Engineer: This site on a CheW domain protein from Deinococcus mixes greasy side chains, charges of both signs and exposed strand backbone. How does an antibody Fv cover the greasy parts while satisfying the polar ones?

The target sequence is: MAERLLLFRYKGEVLGLPAPLSREVIELDQVAPLPGSRGGLAGLVAASGQARPLLDLHRLAGLPRHQASLGLVAQVGEELLVFPMDEVVGNLTAEETLTTSEMISAPQDTGDYRLDFKVRVINPGVLSSTLQARLTPV

The starting heavy and light variable domains are: VH: EVQLQQSGAELARPGASVKLSCKASGYTFTDHSIQWVKQRPGQGLEWIGAIDPYFDFTRYIQNFKGKATLTADKSSSTAYMQLSSLASEDSAVYYCARHLSFSSRKALDYWGQGTSVTVSS VL: DIVMTQSPASLSMAIGEKVTIRCITSTDTDDELNWYQQKPGEPPKLLISESSNLEPGVPSRFSSSGYGTDFVFTIENMLSEDVADYYCLQYRSQVATFGGGTKLEIK

In silico complex, binder last:
């Protein structure tokens, strides 16, 4: 079954998130640090009247370090999380081959000849599990 | 062929609201954002804002926050802009345009024909 | 706020002459600057994207260059059909700003 992806840019990378998970776009004005340094999170930002975790894509997936100006608020598991980004690129109905068993894939061809870029696909289930494993006390 | 067909001229009184439409054809409506531009008589182009029809995400330049409201109807492939609290400075031609969503280039590649709005007492 | 300064505001040129229009941005925009042509009674038309990429069907006498904050648009050998208004546009972080425009006339 083809899946619709929201495409967004982060420091020259294009990432794809399952479209039904997206909620809103926010500006990243103030990022509050998290107590006790937590792997995979860059801090907290205000979204929808609450503090929401901002992801650190460098620590999570080895993407370049980058101070993004926008955040994509998305439902990942039971949590609203924020992906740092520079812009919404658009949306795409993905071919079945545009998938991943990893948290965030390597860049893949989209199968859409109109696109001049590759996409890193986000697996929200693996992301949720990875964040819980990294953030849950032993 | 990509086309953006805009609604006809509007005549309104100060303080009223108008709702302009922009019907897209020749492409998948939800794949591209629709952006809106104002041009007063004899003056230049002024960017208003954009809507992503799939997500209903909107963005506005500061001067148009509270003045313009962008919406979209996926079933009719039509984008709308409502202008509220009309004043004489809102008299202008308003364009809708399509953004190049499937390219790393950022450009408005197809434009509607424009809708004239006249606010008179 | 990104401020776009486009000059000159108007230009009168003879057929065959070289037209030069400049656009200065208040903030570094890399190569994310476009040029549009607008003839009377018509919507704007995209001529050049990302500072230097001619759109399909645009004559080679049109060109542009620049990076960062200083951009130049050129028409070699002006023709009568080039009479129009010209605008630069920067588009960054999903918000765009037009330059003030340049009215090009024959004289």
């Amino acid at each position: 079954m083809a899946e619709r992806l929201l495409l967004f840019r982060y420091k020259g990378e294009v990432l794809g998130l399952p479209a039904p998970l997206s909620r809103e776009v926010i500006e990243l004005d103030q990022v509050a640090p998290l107590p006790g340094s937590r792997g995979g999170l860059a801090g907290l930002v205000a979204a929808s009247g609450q503090a929401r975790p901002l992801l650190d894509l460098h620590r999570l997936a080895g993407l370049p370090r980058h101070q993004a100006s926008l955040g994509l608020v998305a439902q990942v598991g039971e949590e609203l999380l924020v992906f740092p980004m520079d812009e919404v690129v658009g949306n795409l109905t993905a071919e079945e081959t545009l998938t991943t068993s990893e948290m965030i894939s390597a860049p893949q061809d989209t199968g859409d000849y109109r696109l001049d870029f590759k996409v890193r696909v986000i697996n929200p289930g693996v992301l949720s599990s990875t964040l819980q494993a990294r953030l849950t006390p032993v | 062929e990509v086309q953006l067909q805009q609604s006809g001229a509007e005549l309104a009184r100060p303080g009223a609201s108008v709702k302009l439409s922009c019907k897209a054809s020749g492409y998948t409506f939800t794949d591209h954002s629709i952006q809106w531009v104002k041009q007063r008589p004899g003056q230049g182009l002024e960017w208003i804002g954009a809507i992503d029809p799939y997500f209903d995400f909107t963005r506005y330049i500061q001067n148009f926050k509270g003045k313009a409201t962008l919406t979209a109807d996926k079933s009719s492939s039509t984008a709308y802009m409502q202008l509220s609290s009309l004043a004489s400075e809102d008299s202008a031609v308003y364009y809708c345009a399509r953004h190049l969503s499937f390219s790393s280039r950022k450009a408005l590649d197809y434009w509607g024909q424009g809708t004239s709005v006249t606010v008179s007492s | 706020d990104i401020v776009m300064t486009q000059s000159p505001a108007s230009l009168s040129m003879a057929i065959g002459e070289k037209v030069t229009i400049r656009c200065i941005t208040s903030t570094d925009t890399d190569d994310e600057l476009n040029w549009y042509q607008q003839k009377p009674g018509e919507p704007p038309k995209l001529l050049i994207s990302e500072s230097s990429n001619l759109e399909p069907g645009v004559p080679s006498r049109f060109s542009s260059s620049g990076y960062g904050t200083d951009f130049v648009f050129t028409i070699e050998n002006m023709l009568s059909e080039d009479v129009a208004d010209y605008y630069c546009l920067q588009y960054r972080s999903q918000v765009a700003t037009f330059g003030g425009g340049t009215k090009l006339e024959i004289k």

Analyst: We can take it mutation by mutation, comparing each variant with the parent, the best design so far. Every structure here is computed, and every effect on binding comes from a calculation rather than an experiment. Numbering runs sequentially along each chain.

Engineer: Heavy F55, in CDR-H2, rests against target L6, A19 and N91. How does F55W look for binding?

Analyst: Poor; predicted binding deteriorates. The variant has no reliable pose, so its contacts are unknown, but the larger indole may fit this spot badly.

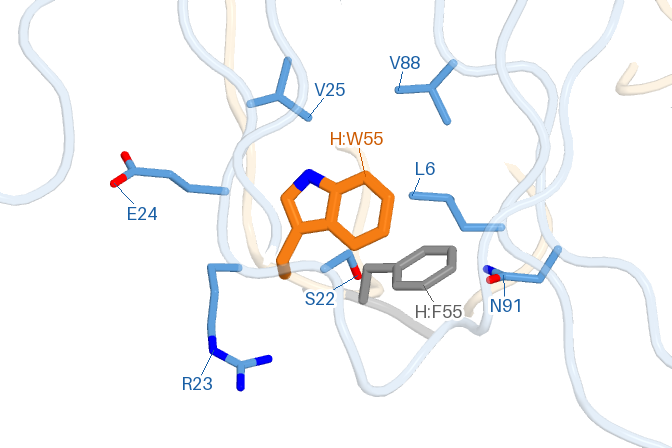
Heavy F55W near target L6, V25 and N91, with the old side chain gray, the new one orange and target residues blue. Dashes in these pictures mark polar contacts in a single prediction; the discussion ignores those that don't recur across predictions.

Engineer: Its neighbor, heavy Y54, lies against target R4, A19 and N91. Which direction does affinity move with Y54R?

Analyst: Downward, in the prediction. The placement is uncertain, though an arginine here could be repelled by target R4.

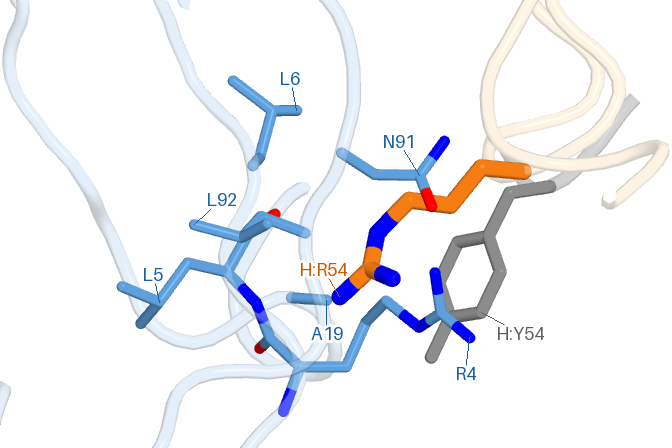
Heavy Y54R laid onto the parent's pose, near target R4, A19 and N91.

Engineer: Back at heavy F55, beside target L6, A19 and N91, is F55H harmful or helpful?

Analyst: Neither, the model suggests. No dependable pose emerges, but histidine's compact, flat ring may stand in for phenylalanine's. The parent keeps F55.

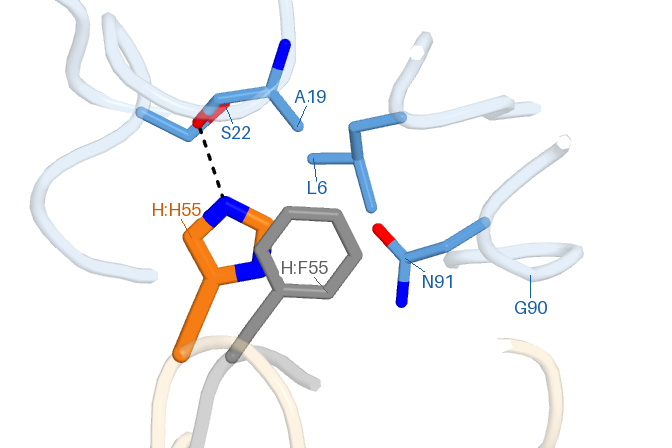
Heavy F55H near target L6, A19 and N91.

Engineer: Heavy D31, in CDR-H1, forms a salt bridge with target R4. Does D31I strengthen the hold on the target?

Analyst: No, predicted binding gets weaker. Where the isoleucine settles is unclear, but it cannot pair with arginine's charge, which probably explains the loss.

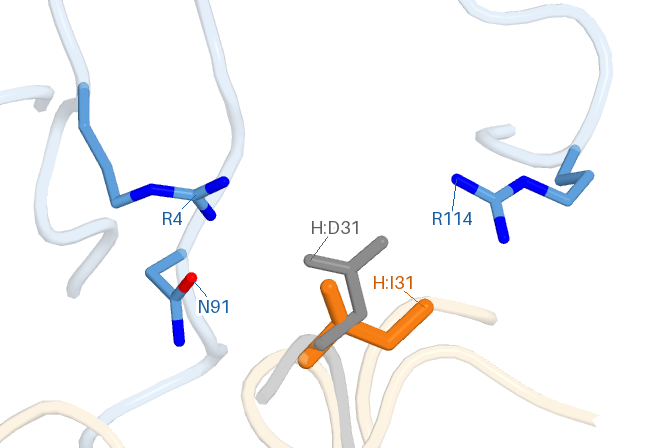
Heavy D31I near target R4, N91 and R114.

Engineer: What about adding a hydroxyl to the heavy F55 ring, against target L6 and A19? How does F55Y look?

Analyst: Poor; computed binding declines. With no trustworthy pose, I can only suggest that the hydroxyl makes the ring too long or is buried without a partner.

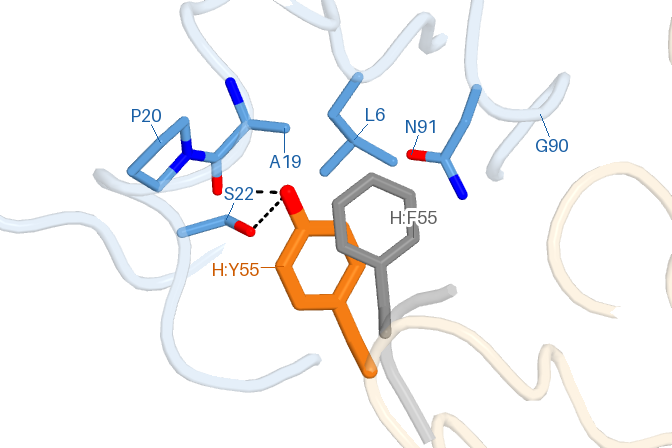
Heavy F55Y near target L6, A19, P20 and N91.

Engineer: Heavy D31Y puts an aromatic ring in place of the acid that pairs with target R4. Which way does affinity go?

Analyst: Downward, according to the model, and the geometry is unresolved. Tyrosine can stack with arginine, but both it and isoleucine give up the negative charge, so that charge seems to matter.

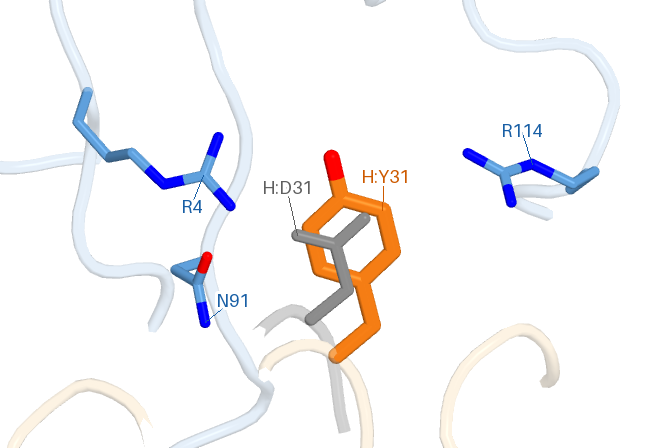
Heavy D31Y near target R4, N91 and R114.

Engineer: Light S93, in CDR-L3, only grazes target S69 and D86. Is S93M harmful or helpful?

Analyst: Harmful, by prediction. The methionine cannot be placed with confidence, though a long, greasy side chain plausibly suits those polar neighbors less than serine does.

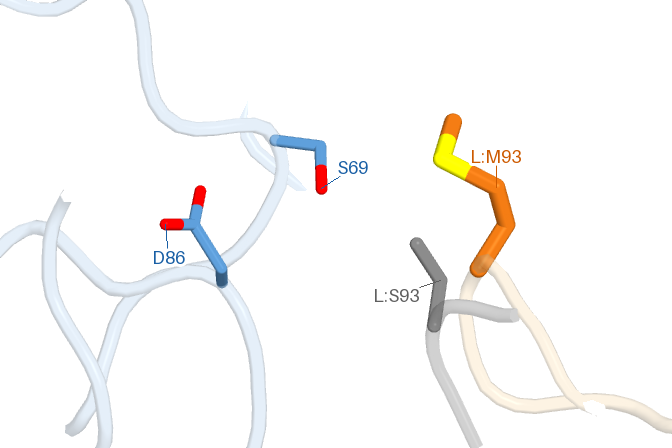
Light S93M laid onto the parent's pose, near target S69 and D86.

Engineer: Heavy F55N swaps the ring against target L6, A19 and N91 for a small amide. Does it strengthen binding?

Analyst: No, binding is expected to weaken, again without a firm pose. Histidine is tolerated while tryptophan, tyrosine and asparagine are not, which suggests this position wants a ring no larger than phenylalanine's.

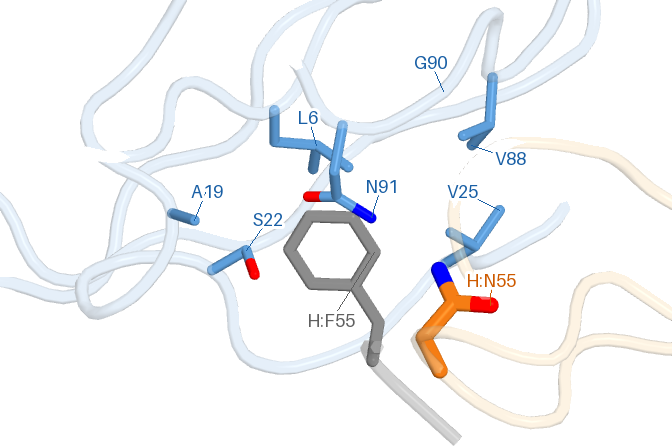
Heavy F55N near target L6, A19, V88 and N91.

Engineer: Heavy S101, in CDR-H3, just brushes target V89. How does S101G look for binding?

Analyst: Poor; modelled binding deteriorates. So light a contact hardly explains that, and the variant's pose is uncertain. Glycine may make the loop more flexible and costlier to order.

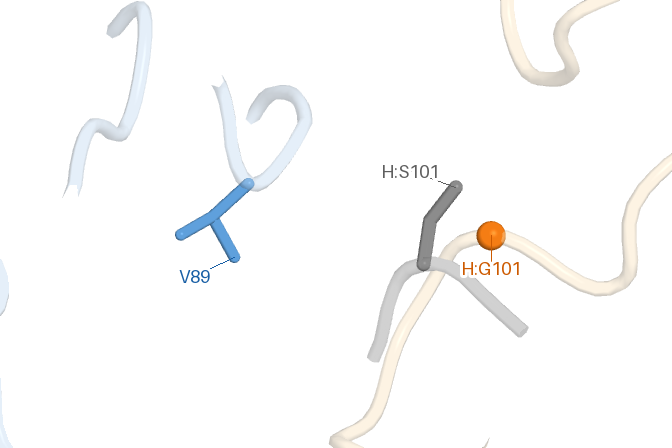
Heavy S101G near target V89.

Engineer: Heavy D52, in CDR-H2, makes only glancing contact with target V88, G90 and N91. Where does affinity move with D52F?

Analyst: Upward, and by a large predicted margin, so this variant becomes the parent. The new ring sits against target V88 and G90. Nearby, heavy D31 gains contact with target N91, and heavy Y54 trades target R4 for a hydrogen bond to the A19 backbone. Heavy F55 shifts from target A19 and N91 toward S22. The likely reason for the gain is that aspartate is costly to strip of water beside a nonpolar patch, while phenylalanine covers that patch well.

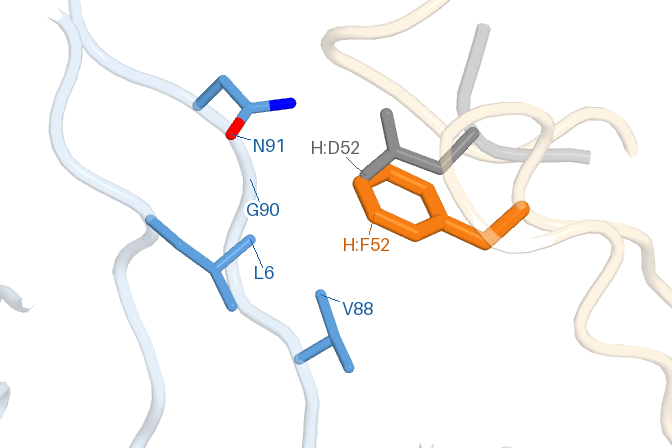
Heavy D52F near target L6, V88, G90 and N91.

Engineer: Heavy Y54 now has that bond to the target A19 backbone and leans on A19 and N91. Is Y54S harmful or helpful?

Analyst: Neither, as computed, so Y54 stays. Serine hydrogen-bonds to target N91, while heavy F55 loses a contact with target L72. The new bond may offset the missing ring. That would fit Y54R suffering from its charge, although that variant has a different parent.

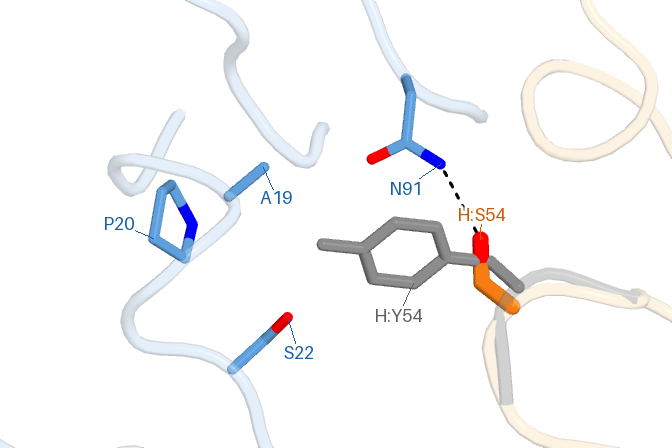
Heavy Y54S near target A19, P20, S22 and N91.

Engineer: Heavy F57, also in CDR-H2, lies on target V25 and L70 in this parent. Does F57K strengthen the hold?

Analyst: No, predicted binding gets far weaker, and no convincing pose remains. Lysine presumably removes the cover from a hydrophobic patch and brings a charge that is costly to bury there.

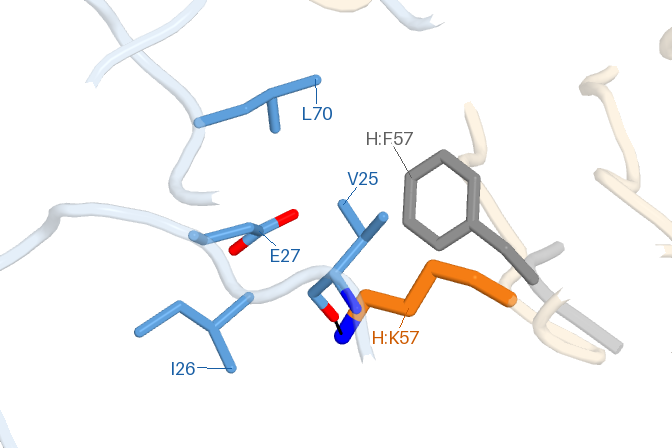
Heavy F57K near target V25, I26, E27 and L70.

Engineer: Heavy S103, in CDR-H3, now only skims target D116 and F117. How does S103V look?

Analyst: Unremarkable, with predicted binding about unchanged, so the parent stands. Valine grazes target R114 and D116, and heavy D31 gains a backbone hydrogen bond with target N91. Neither side chain at this position engages much, which may be why the swap matters little.

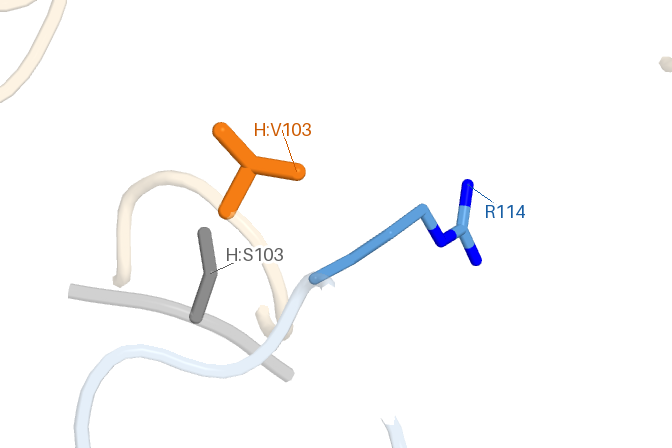
Heavy S103V near target R114, with the parent laid onto the variant's pose.

Engineer: Light Q94, in CDR-L3, contacts target E87 and hydrogen-bonds to the V88 backbone. Which direction does affinity move with Q94N?

Analyst: Upward, the model says, and this becomes the parent. Asparagine keeps both interactions and also nestles against target V88, so the shorter amide may fit the strand more snugly.

The heavy chain adjusts too, and that could contribute. Heavy D31 exchanges its packing on target N91 for a backbone hydrogen bond and adds a salt bridge to target R114. Heavy Y54 regains target R4 but loses its bond to A19, and heavy F55 loses contact with target R23.

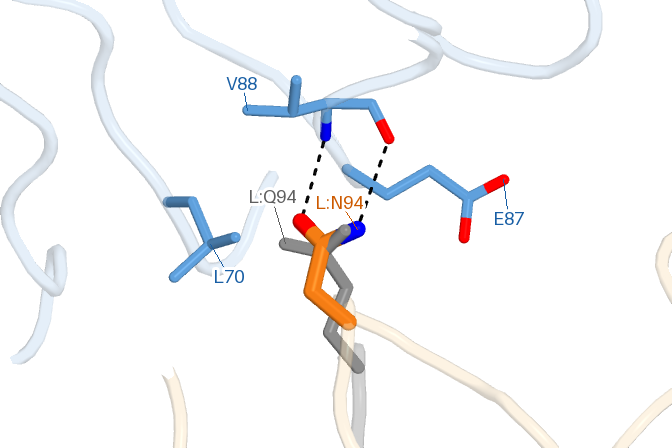
Light Q94N near target L70, E87 and V88.

Engineer: Heavy F29, in CDR-H1, has no steady contact with the target. Is F29L harmful or helpful?

Analyst: Neither, by prediction, and it is not carried forward. Leucine also stays clear of the target. Heavy Y54 again trades target R4 for the A19 backbone, the bridge from heavy D31 to target R114 goes, and light S93 loses a hydrogen bond to target S69. Those contacts may be marginal, or the changes may cancel.

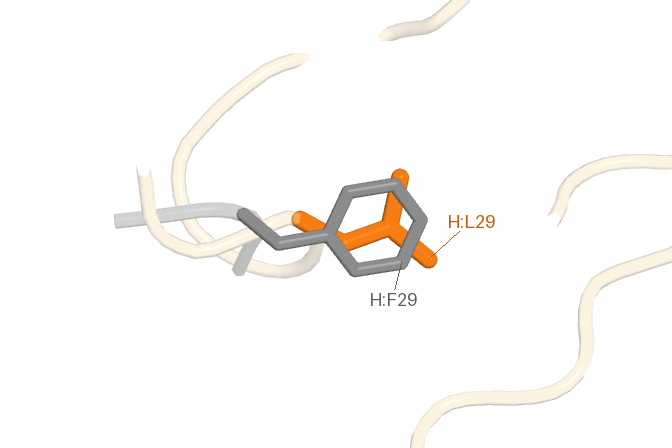
Heavy F29L, with no target residue close enough to be drawn.

Engineer: Light V95, in CDR-L3, makes no lasting contact with the target. Does V95R strengthen binding?

Analyst: Yes, it strengthens predicted binding and becomes the parent. Arginine makes no steady contact either, so the contacts don't explain the gain. It might influence the loop's shape, or feel acids such as target D86 and E87 from a distance, but that is speculation.

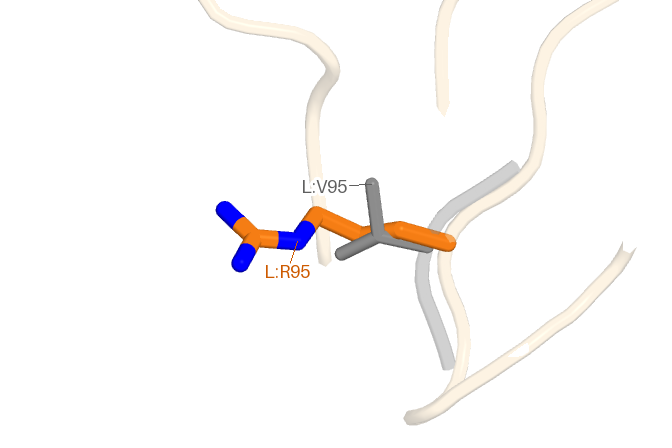
Light V95R, with no target residue near enough to be shown.

Engineer: Light S52, in CDR-L2, has no persistent target contact. How does S52T look for binding?

Analyst: Unremarkable; computed binding stays about level, and S52 is kept. Threonine doesn't engage the target either, so its extra methyl probably has little to affect.

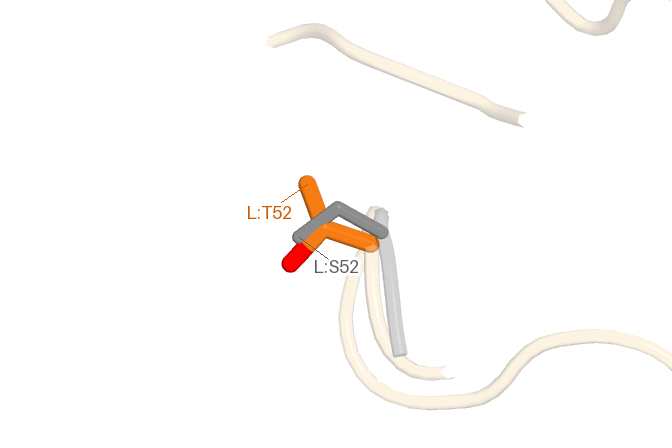
Light S52T, with no target residue within drawing range.

Engineer: Which design comes out best overall?

Analyst: The one carrying heavy D52F, light Q94N and light V95R. It is predicted to bind far better than the start, and its modelled interface is confident.

Its sequence is: VH: EVQLQQSGAELARPGASVKLSCKASGYTFTDHSIQWVKQRPGQGLEWIGAIFPYFDFTRYIQNFKGKATLTADKSSSTAYMQLSSLASEDSAVYYCARHLSFSSRKALDYWGQGTSVTVSS VL: DIVMTQSPASLSMAIGEKVTIRCITSTDTDDELNWYQQKPGEPPKLLISESSNLEPGVPSRFSSSGYGTDFVFTIENMLSEDVADYYCLQYRSNRATFGGGTKLEIK

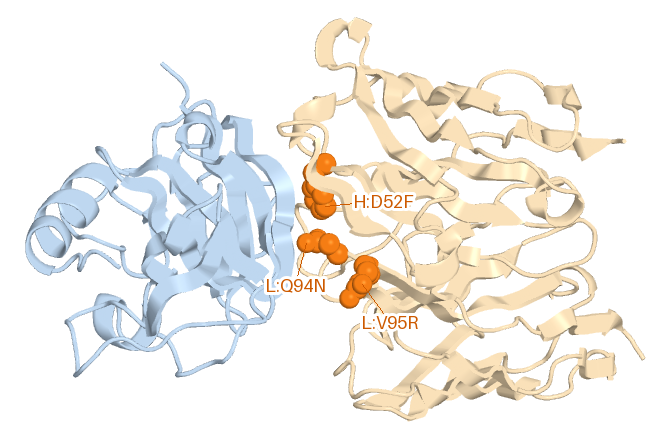
The whole final complex, with the target pale blue, the binder pale orange and the side chains that differ from the start as orange spheres.

Engineer: So what does this target want from a binder?

Analyst: The predictions favor an aromatic core in CDR-H2. Heavy F52 covers target V88, heavy F57 covers V25 and V88, and heavy F55 lies against L6, E24 and V25. Heavy position 55 seems to want a compact ring, while heavy position 54 accepts tyrosine or serine.

Around that core, they favor matched polar groups. An acid at heavy position 31 pairs with target R4, a short amide at light position 94 bonds to the target V88 backbone, and serines at heavy 101 and light 93 reach the backbone of target V89 and D86. Arginine is preferred to valine at light 95, for unclear reasons.

Other modelled contacts go untested by mutation. Heavy F102 lies against target N91, L92, R114 and L115, and heavy S104 hydrogen-bonds to target D116. Heavy R59 pairs with target E27, and heavy K106 pairs with target E87 despite sitting close to the like charge of target R9.

The predictions argue against charge on the hydrophobic patches at heavy 52 and 57, arginine at heavy 54, a larger ring or a small amide at heavy 55, and losing the acid at heavy 31. They also disfavor glycine at heavy 101 and methionine at light 93, so even a lightly touching serine is not always free to change.